Designing a minibinder for a putative acetyltransferase

How does a small protein grip a surface where oily side chains mingle with amides and charges? Covering the oily groups is favorable, but any polar group covered along with them gives up its water and needs a new partner. That is the problem posed by this site on a putative acetyltransferase from Gammaproteobacteria, whose sequence here may be just one domain.

The target: MSPIREAVKSDLNGIVETSRSLGYPMREITDVENDLAELIRSERDRLWVFTVDAAVVGWLHAYVSIRAASTAFVEICGLAVHPEHQRQGIGSALASHASDWSAEKGLKLRVRCSSVREDTHELYRKQGFSTVKTQLVFDKNL

The starting binder, 66 residues long: GKRYTFKDPEEFKKFLIELYEKVSKNKKLSESRRKLRLAMIRYHYSNAKKTYKSDEAYDILISELN

Structure prediction before any mutation:
């Protein structure tokens, strides 16, 4: 049986604990729980977990990006591997699983990642991704 | 060094079965490392049609030979 599966609501704590390795901000647990439930119900999102004896040690979130003027693609918007389990192929296995889902839909696969996460860049290069552009991210607080 | 490859997914699966048993009995590994390696072996077994000729399959072979 594969250690990769779609996330379920009971994975909440495991996903939160694994995410701490990426410096994700502290969030109210009920907000995280509500967002997780919405992701699980979404037809356009997939959240996969990698488990070891039912414990979540990695996760990946991808979604179908539908665009008004250009071809749709699948975007990886989050990937986390617990620090104690990094460099063991978990991230690559999750990325390969997302590639299968993207291929099943006939869509190209894209990821956006911080320019300072060089270990993440190396993972994606090994998986066959190529850098195509660099972007600035602008926030507007409302 | 040489690249090791498997002829087909079934040859790879046979190797993975043997490796699973070897890792399961490896007392030199911590419980945490053993469990993780067993999970990765199950991943490759479940995805053997895709991974048997990949760099990941080669990495598994090399890591367990050394």
């Amino acid at each position: 049986m594969s250690p990769i599966r779609e996330a379920v609501k009971s994975d909440l704590n495991g996903i939160v604990e694994t995410s701490r390795s990426l410096g994700y901000p502290m969030r109210e647990i009920t907000d995280v729980e509500n967002d997780l439930a919405e992701l699980i119900r979404s037809e356009r999102d997939r959240l996969w977990v990698f488990t070891v004896d039912a414990a979540v040690v990695g996760w990946l979130h991808a979604y179908v990006s539908i665009r008004a003027a250009s071809t749709a693609f699948v975007e990886i918007c989050g990937l986390a591997v617990h620090p104690e389990h990094q460099r063991q192929g978990i991230g690559s296995a999750l990325a390969s699983h997302a590639s299968d889902w993207s291929a099943e839909k006939g869509l190209k696969l894209r990821v956006r990642c911080s320019s300072v996460r060089e270990d993440t860049h190396e993972l994606y290069r090994k998986q066959g991704f190529s850098t195509v552009k660099t972007q600035l991210v602008f926030d507007k607080n409302l | 060094g040489k690249r090791y490859t498997f002829k087909d997914p079934e040859e790879f699966k046979k190797f993975l079965i043997e490796l699973y048993e070897k890792v399961s009995k490896n007392k030199k590994l911590s419980e945490s490392r053993r469990k993780l390696r067993l999970a990765m072996i199950r991943y490759h077994y479940s995805n053997a049609k895709k991974t048997y000729k990949s760099d990941e399959a080669y990495d598994i072979l090399i890591s367990e030979l050394n």

Every structure and binding effect described here is computed, and none is measured.

The starting binder makes contact through its second helix, where Leu36, Ala39, Met40 and Tyr43 supply most of the packing. Lys35 and Lys50 form salt bridges with the target's Asp53 and Asp100, while Arg42 and Ser46 hydrogen-bond to backbone at the start of the target chain. Each variant is built from the current lead, initially this design, and compared with it.

1. Does L36Q+Y43F push the predicted affinity up or down? Down, and a long way. Leu36 lies against the target's His85, Gln88 and Ile90; glutamine adds a hydrogen bond to His85 but lets go of Ile90, which binder Met40 picks up. Phe43 keeps tyrosine's contacts with target Pro3, Ile4 and Ala93. Either the polar amide or the missing hydroxyl could be costly, and the contacts do not tell us which.

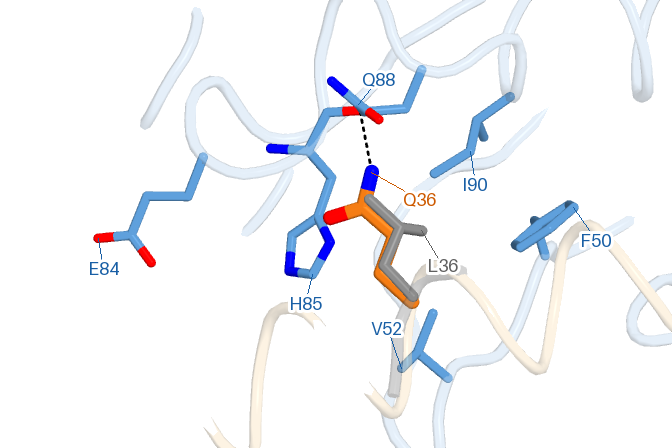
L36Q beside target Phe50, His85, Gln88 and Ile90, with the old side chain gray, the new one orange and the target's residues blue. These views use one predicted model apiece and draw its polar contacts as dashes; the text follows the consensus of the predictions, so the two can differ.

2. True or false: the A39S+M40F variant is predicted to bind less tightly than the current lead? True, much less tightly, and the binder has no reliable placement. In the lead, Ala39 and Met40 both rest on the target's Phe50, and Met40 also meets Gly89. A hydroxyl may be unwelcome against that ring, and phenylalanine may be too rigid to replace methionine.

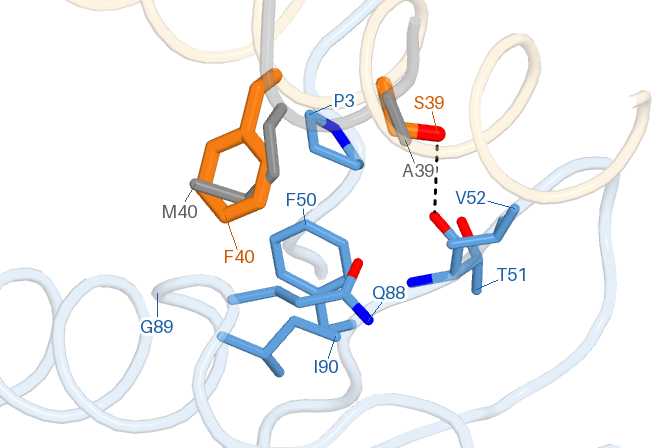
A39S+M40F with target Phe50, Val52, Gly89 and Ile90.

3. If L36M+K50L were the only difference from the current lead, would predicted binding remain the same? No, it would fall sharply. Met36 keeps the target's Gln88 and Ile90 and trades His85 for Phe50. Binder Leu50, however, only grazes target Asp100, where lysine forms a salt bridge. A hydrocarbon offers a carboxylate little, so the lost charge pair is a plausible cause, though the methionine may contribute.

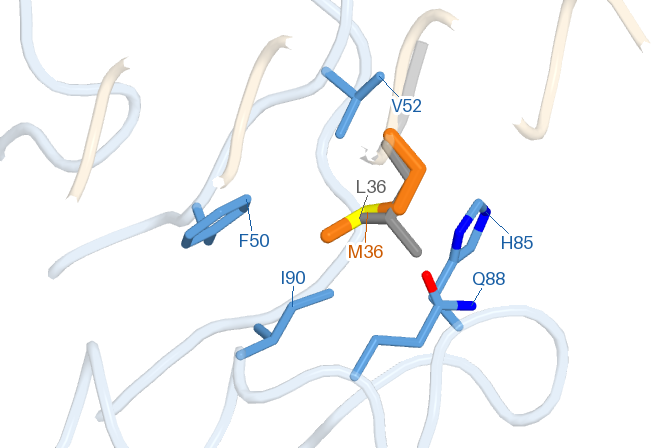
L36M with target Phe50, His85, Gln88 and Ile90.

4. Is modelled binding enhanced by Y43G+D59P? No, it is greatly diminished, and the docking becomes uncertain. Glycine removes the ring that covers the target's Pro3, Ile4 and Ala93. Binder Asp59, in the third helix, has no lasting contact to lose, but proline there could disturb the fold.

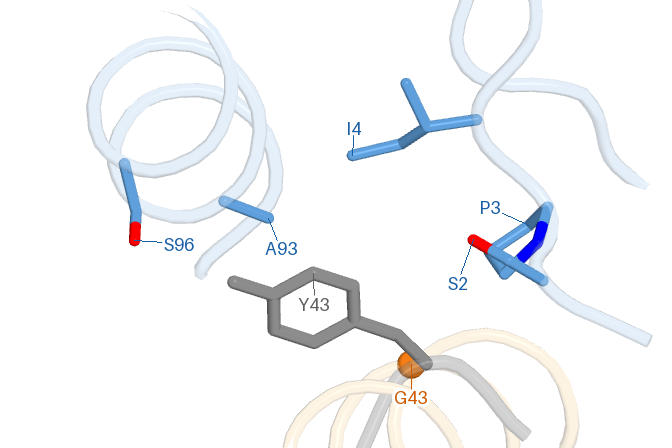
Y43G, overlaid on the earlier design's pose, with target Pro3, Ile4 and Ala93.

5. Which way would you expect S32M+Y43D to move the computed affinity? Steeply down, with no trustworthy arrangement of the chains. Ser32 only brushes the target's His85, so there is little contact to forfeit. Aspartate at 43 looks more suspect, since it offers a short, charged side chain to the nonpolar patch that tyrosine covers.

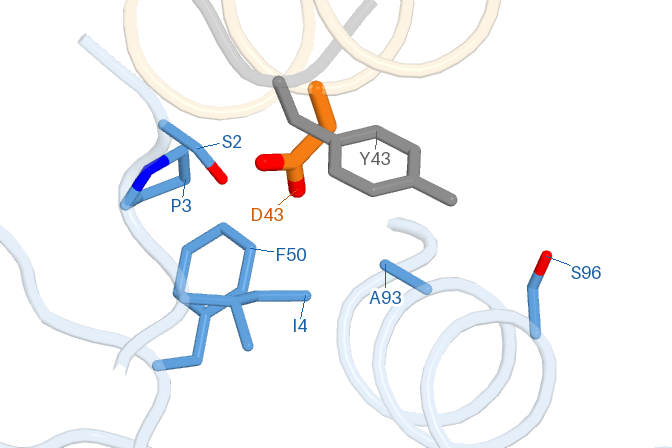
Y43D, superimposed on the earlier pose, with target Pro3, Ile4 and Ala93.

6. Is it true that L36P+M40F should bind less tightly than the current lead? Yes, the prediction is far weaker and the binder's position unresolved. Proline removes the leucine that meets target His85, Gln88 and Ile90, and it cannot donate the backbone hydrogen bond a helix needs. Phenylalanine, one turn along, may again crowd the target's Phe50 and Gly89.

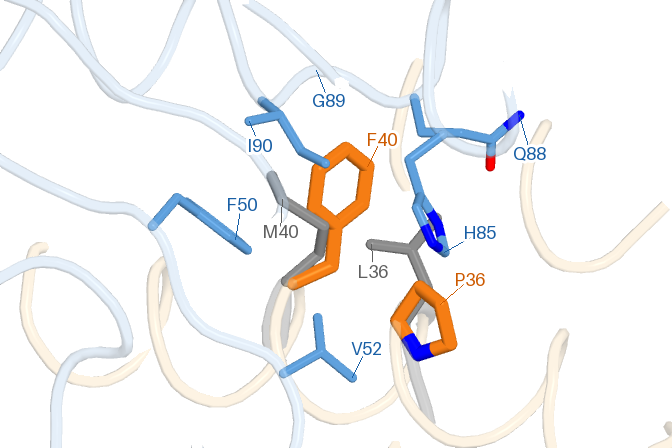
L36P+M40F, placed on the earlier pose, with target Phe50, His85, Gln88 and Ile90.

7. Suppose only A39V+M40R separates a variant from the current lead: does predicted binding hold steady? No, it drops heavily, and no convincing complex emerges. Valine adds branched bulk where alanine sits against the target's Phe50, and arginine brings a charge to methionine's place beside the same ring. Either could spoil a close, oily fit.

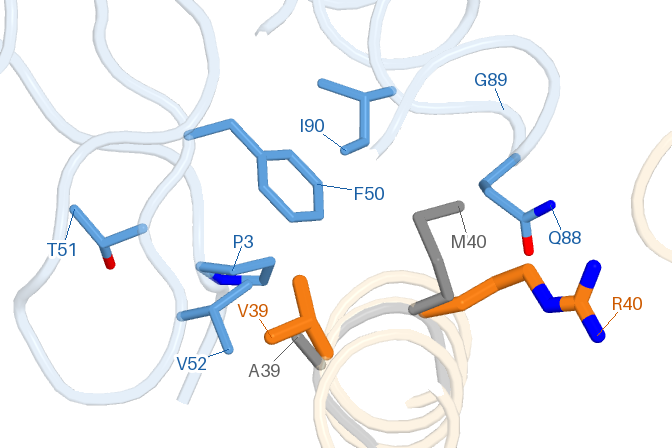
A39V+M40R, overlaid on the earlier pose, with target Phe50, Val52, Gly89 and Ile90.

8. Does K35E+R42Y enhance binding in the model? No, it weakens it severely and leaves the placement in doubt. Glutamate puts a negative charge where Lys35 pairs with the target's Asp53, so attraction may become repulsion. Tyrosine replaces the arginine that hydrogen-bonds to the backbone of target Met1, and its ring may fit poorly there.

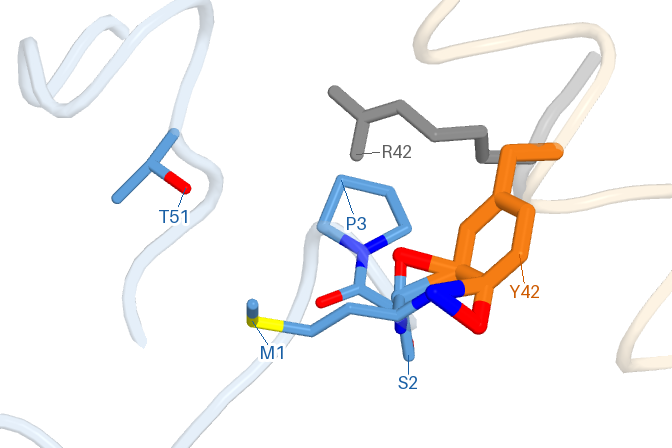
R42Y with target Met1, Ser2, Pro3 and Thr51.

9. What is your guess for K35L+L36G: does predicted affinity rise or fall? It rises, and this variant becomes the current lead. Leu35 still lies against the target's Asp53, without a salt bridge, and Gly36 only skims Val52, His85 and Gln88. The gains appear nearby: binder Ser32 hydrogen-bonds to target Glu84 and His85, and binder Arg33 settles against Gln88. Removing the side chain at 36 may let the helix approach this loop more closely, while leucine at 35 may help offset glycine's poor helix-forming tendency.

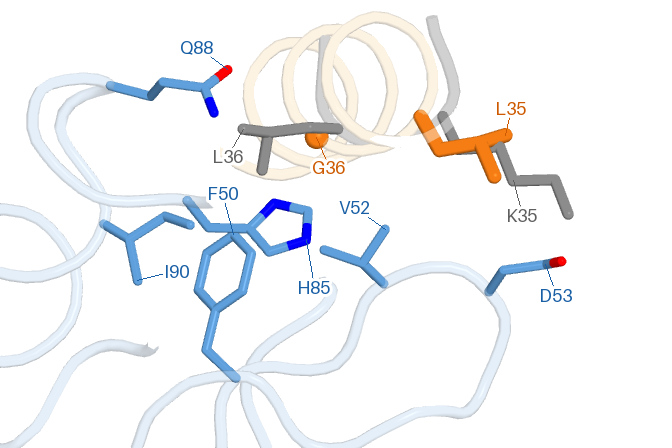
K35L+L36G with target Val52, Asp53, His85, Gln88 and Ile90.

10. True or false: G36L+R37T binds less tightly than the current lead in the prediction? True, it binds less tightly. Leucine regains the target's Gln88 and Ile90, but Ser32 loses its hydrogen bonds to Glu84 and His85, and Arg33 exchanges packing on Gln88 for a hydrogen bond to it. Thr37 loses arginine's faint touch on Gln88. This fits the idea that bulk at 36 holds the loop away, although the threonine may share the blame.

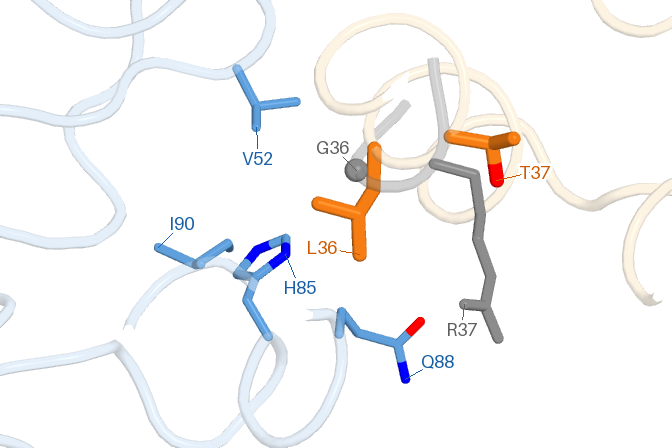
G36L+R37T with target Val52, His85, Gln88 and Ile90.

11. With R42D+Y58I as the only change, would computed binding stay the same? No, it would increase, and this variant takes over as the current lead. Asp42 gives up the hydrogen bond to target Met1 and only grazes Met1 and Pro3. Position 58 makes no steady contact as either residue. Yet the binder's third helix now joins in, with Glu56 against target Lys126 and Ile60 against Gln88. That helix may have shifted, but the contacts do not show which edit is responsible.

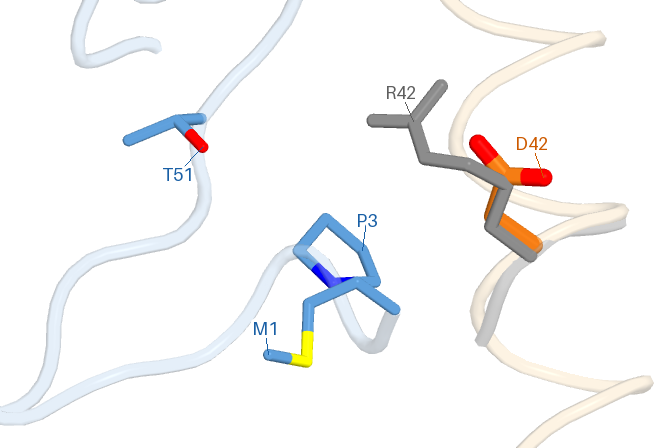
R42D with target Met1, Pro3 and Thr51.

12. Is predicted binding strengthened by R33K+Y43K? No, it is much reduced, and the binder finds no dependable position. In the lead, Arg33 hydrogen-bonds to the backbone of target Glu84 and Gln86 and lies along Gln88. Lysine keeps the charge but lacks arginine's broad, flat head. At 43, lysine trades a ring for a charge beside the target's nonpolar Pro3, Ile4 and Ala93.

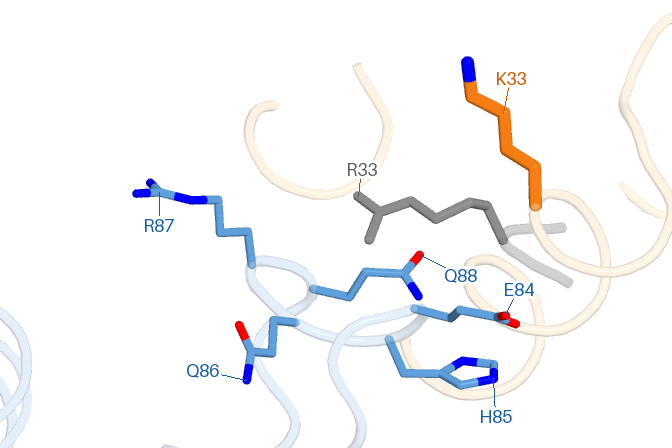
R33K, superimposed on the earlier pose, with target Glu84, Gln86 and Gln88.

13. Would you say R33Q+Y43W raises or lowers the modelled affinity? It lowers it. Tryptophan keeps the target's Pro3, Ile4 and Ala93 and also reaches Ser96, and binder Arg37 now leans on Gln88. The shorter Gln33, though, makes no stable contact. Losing arginine's hold on the loop probably outweighs the extra packing, but we cannot assume the larger ring is harmless.

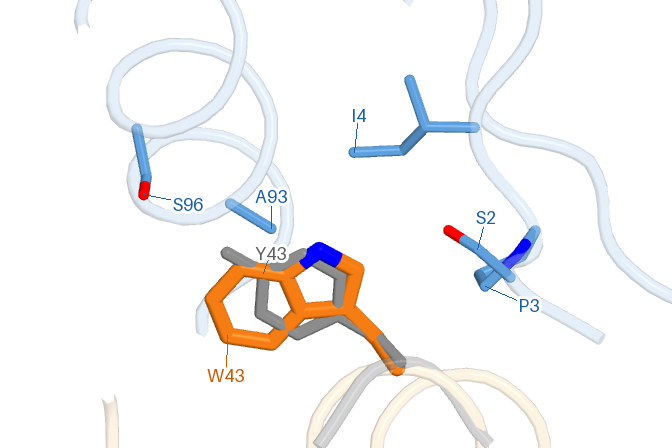
Y43W with target Pro3, Ile4, Ala93 and Ser96.

14. Would it be true to say that M40W+I60Q is predicted to bind less tightly? It would, by a wide margin, and the complex is poorly defined. Met40 in the lead fits among the target's Phe50, Gln88, Gly89 and Ile90, a space that may be too tight for tryptophan. Glutamine also replaces the hydrocarbon surface that Ile60 presents to Gln88.

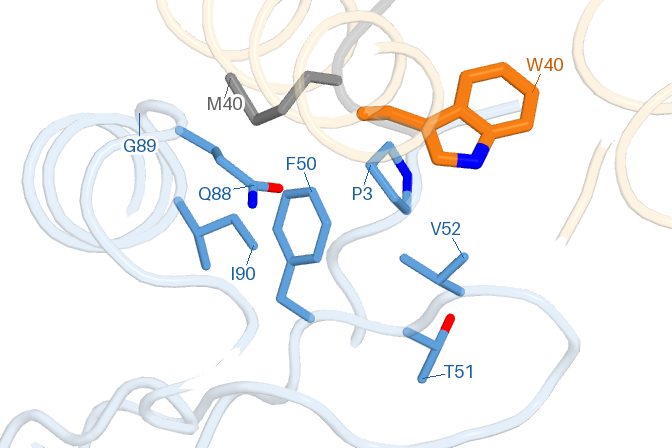
M40W with target Phe50, Gln88, Gly89 and Ile90.

15. If the variant differed only by D42N+I60L, would predicted binding be unchanged? No, it would decrease greatly. Asn42 grazes target Met1 and Pro3 just as aspartate does, while Leu60 leaves Gln88 and merely brushes Arg87. Binder Arg33 and Met40 also lose Gln88, and Arg33 its bond to the Gln86 backbone, although Arg37 gains packing on Gln88. Isoleucine's shape may support this whole cluster, but the lost charge at 42 could matter too.

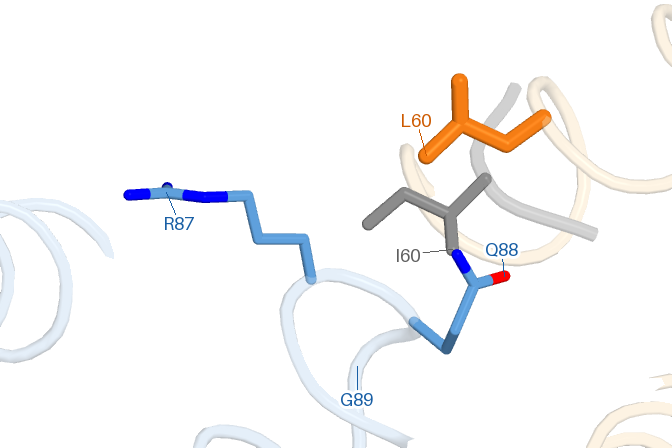
I60L with target Arg87, Gln88 and Gly89.

16. Does D42Y+S46T improve the computed binding? No, binding is far poorer, and the docking cannot be trusted. Ser46 nestles against the target's Ser2 and hydrogen-bonds to its backbone, a geometry that threonine's extra methyl could upset. Tyrosine at 42 again brings a large ring near target Met1 and Pro3.

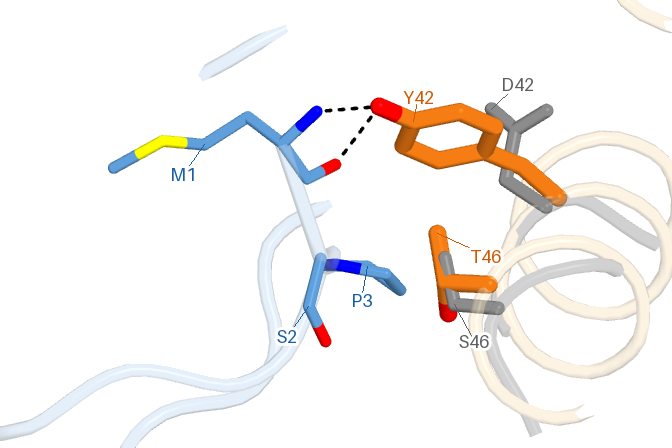
D42Y+S46T with target Met1, Ser2 and Pro3.

17. Up or down: where does M40F+Y43R send the predicted affinity? Far down, with no settled binding position. Phenylalanine replaces the flexible chain beside target Phe50 and Ile90, and arginine replaces the ring over Pro3, Ile4 and Ala93. Crowding at one position and a buried charge at the other are both plausible causes.

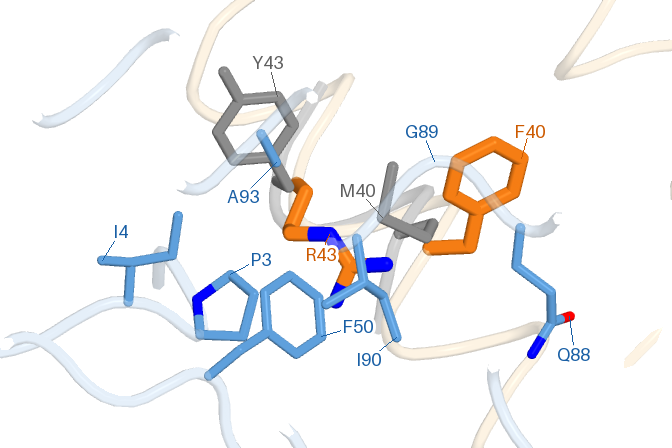
M40F+Y43R, placed on the earlier pose, with target Pro3, Ile4, Phe50, Ile90 and Ala93.

18. True or false: R33V+I60P is expected to bind less tightly than the current lead? True, far less tightly. Valine has no side-chain donor for the backbone of target Glu84 and Gln86, and it makes no lasting contact. Pro60 loses Gln88, only skims Arg87, and may distort the third helix. Both edits withdraw contacts from the same target loop.

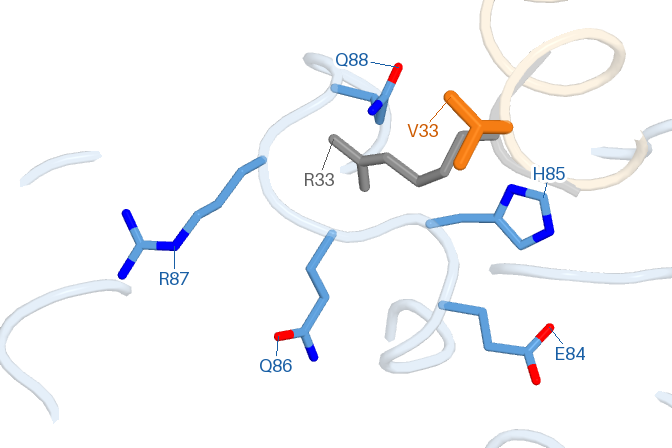
R33V with target Glu84, Gln86 and Gln88.

The best design overall is variant 11, which carries K35L+L36G+R42D+Y58I. It is predicted to bind far better than the starting design, with a confidently modelled interface.

Its sequence: GKRYTFKDPEEFKKFLIELYEKVSKNKKLSESRRLGRLAMIDYHYSNAKKTYKSDEAIDILISELN

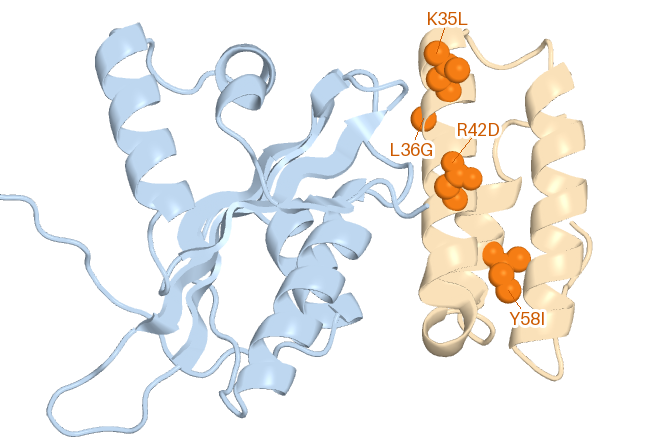
The whole final complex, with the target pale blue, the binder pale orange and the side chains that differ from the start as orange spheres.

So what does this target want from a binder? Because the edits come in pairs, the preferences at single positions are inferences. For the target's nonpolar surface, the predictions favor a small Ala39 against Phe50 and Val52, a flexible Met40 among Phe50, Gln88, Gly89 and Ile90, and Tyr43 over Pro3, Ile4 and Ala93. Even variants with another ring at 43 are predicted to bind less well.

For the target loop from Glu84 to Gln88, the predictions favor hydrogen bonding and a close approach. Binder Ser32 bonds to Glu84 and His85, Arg33 to the backbone of Glu84 and Gln86, and Arg37 to Gln88. Gly36, adopted together with Leu35, appears to leave room for this, and the branched Ile60 adds packing on Gln88.

Elsewhere they favor keeping a small hydroxyl side chain, Ser46, at target Ser2, and complementary charges: binder Lys50 pairs with Asp100 and hydrogen-bonds to Ser96, while binder Glu56 pairs with Lys126. The original salt bridge from 35 and hydrogen bond from 42 appear dispensable.

The predictions counsel against rings or charge at 40, a charged or absent side chain at 43, larger residues at 36 or 39, glutamate at 35, tyrosine at 42, proline within the helices, and replacing Arg33 or Ile60, even with a close chemical relative.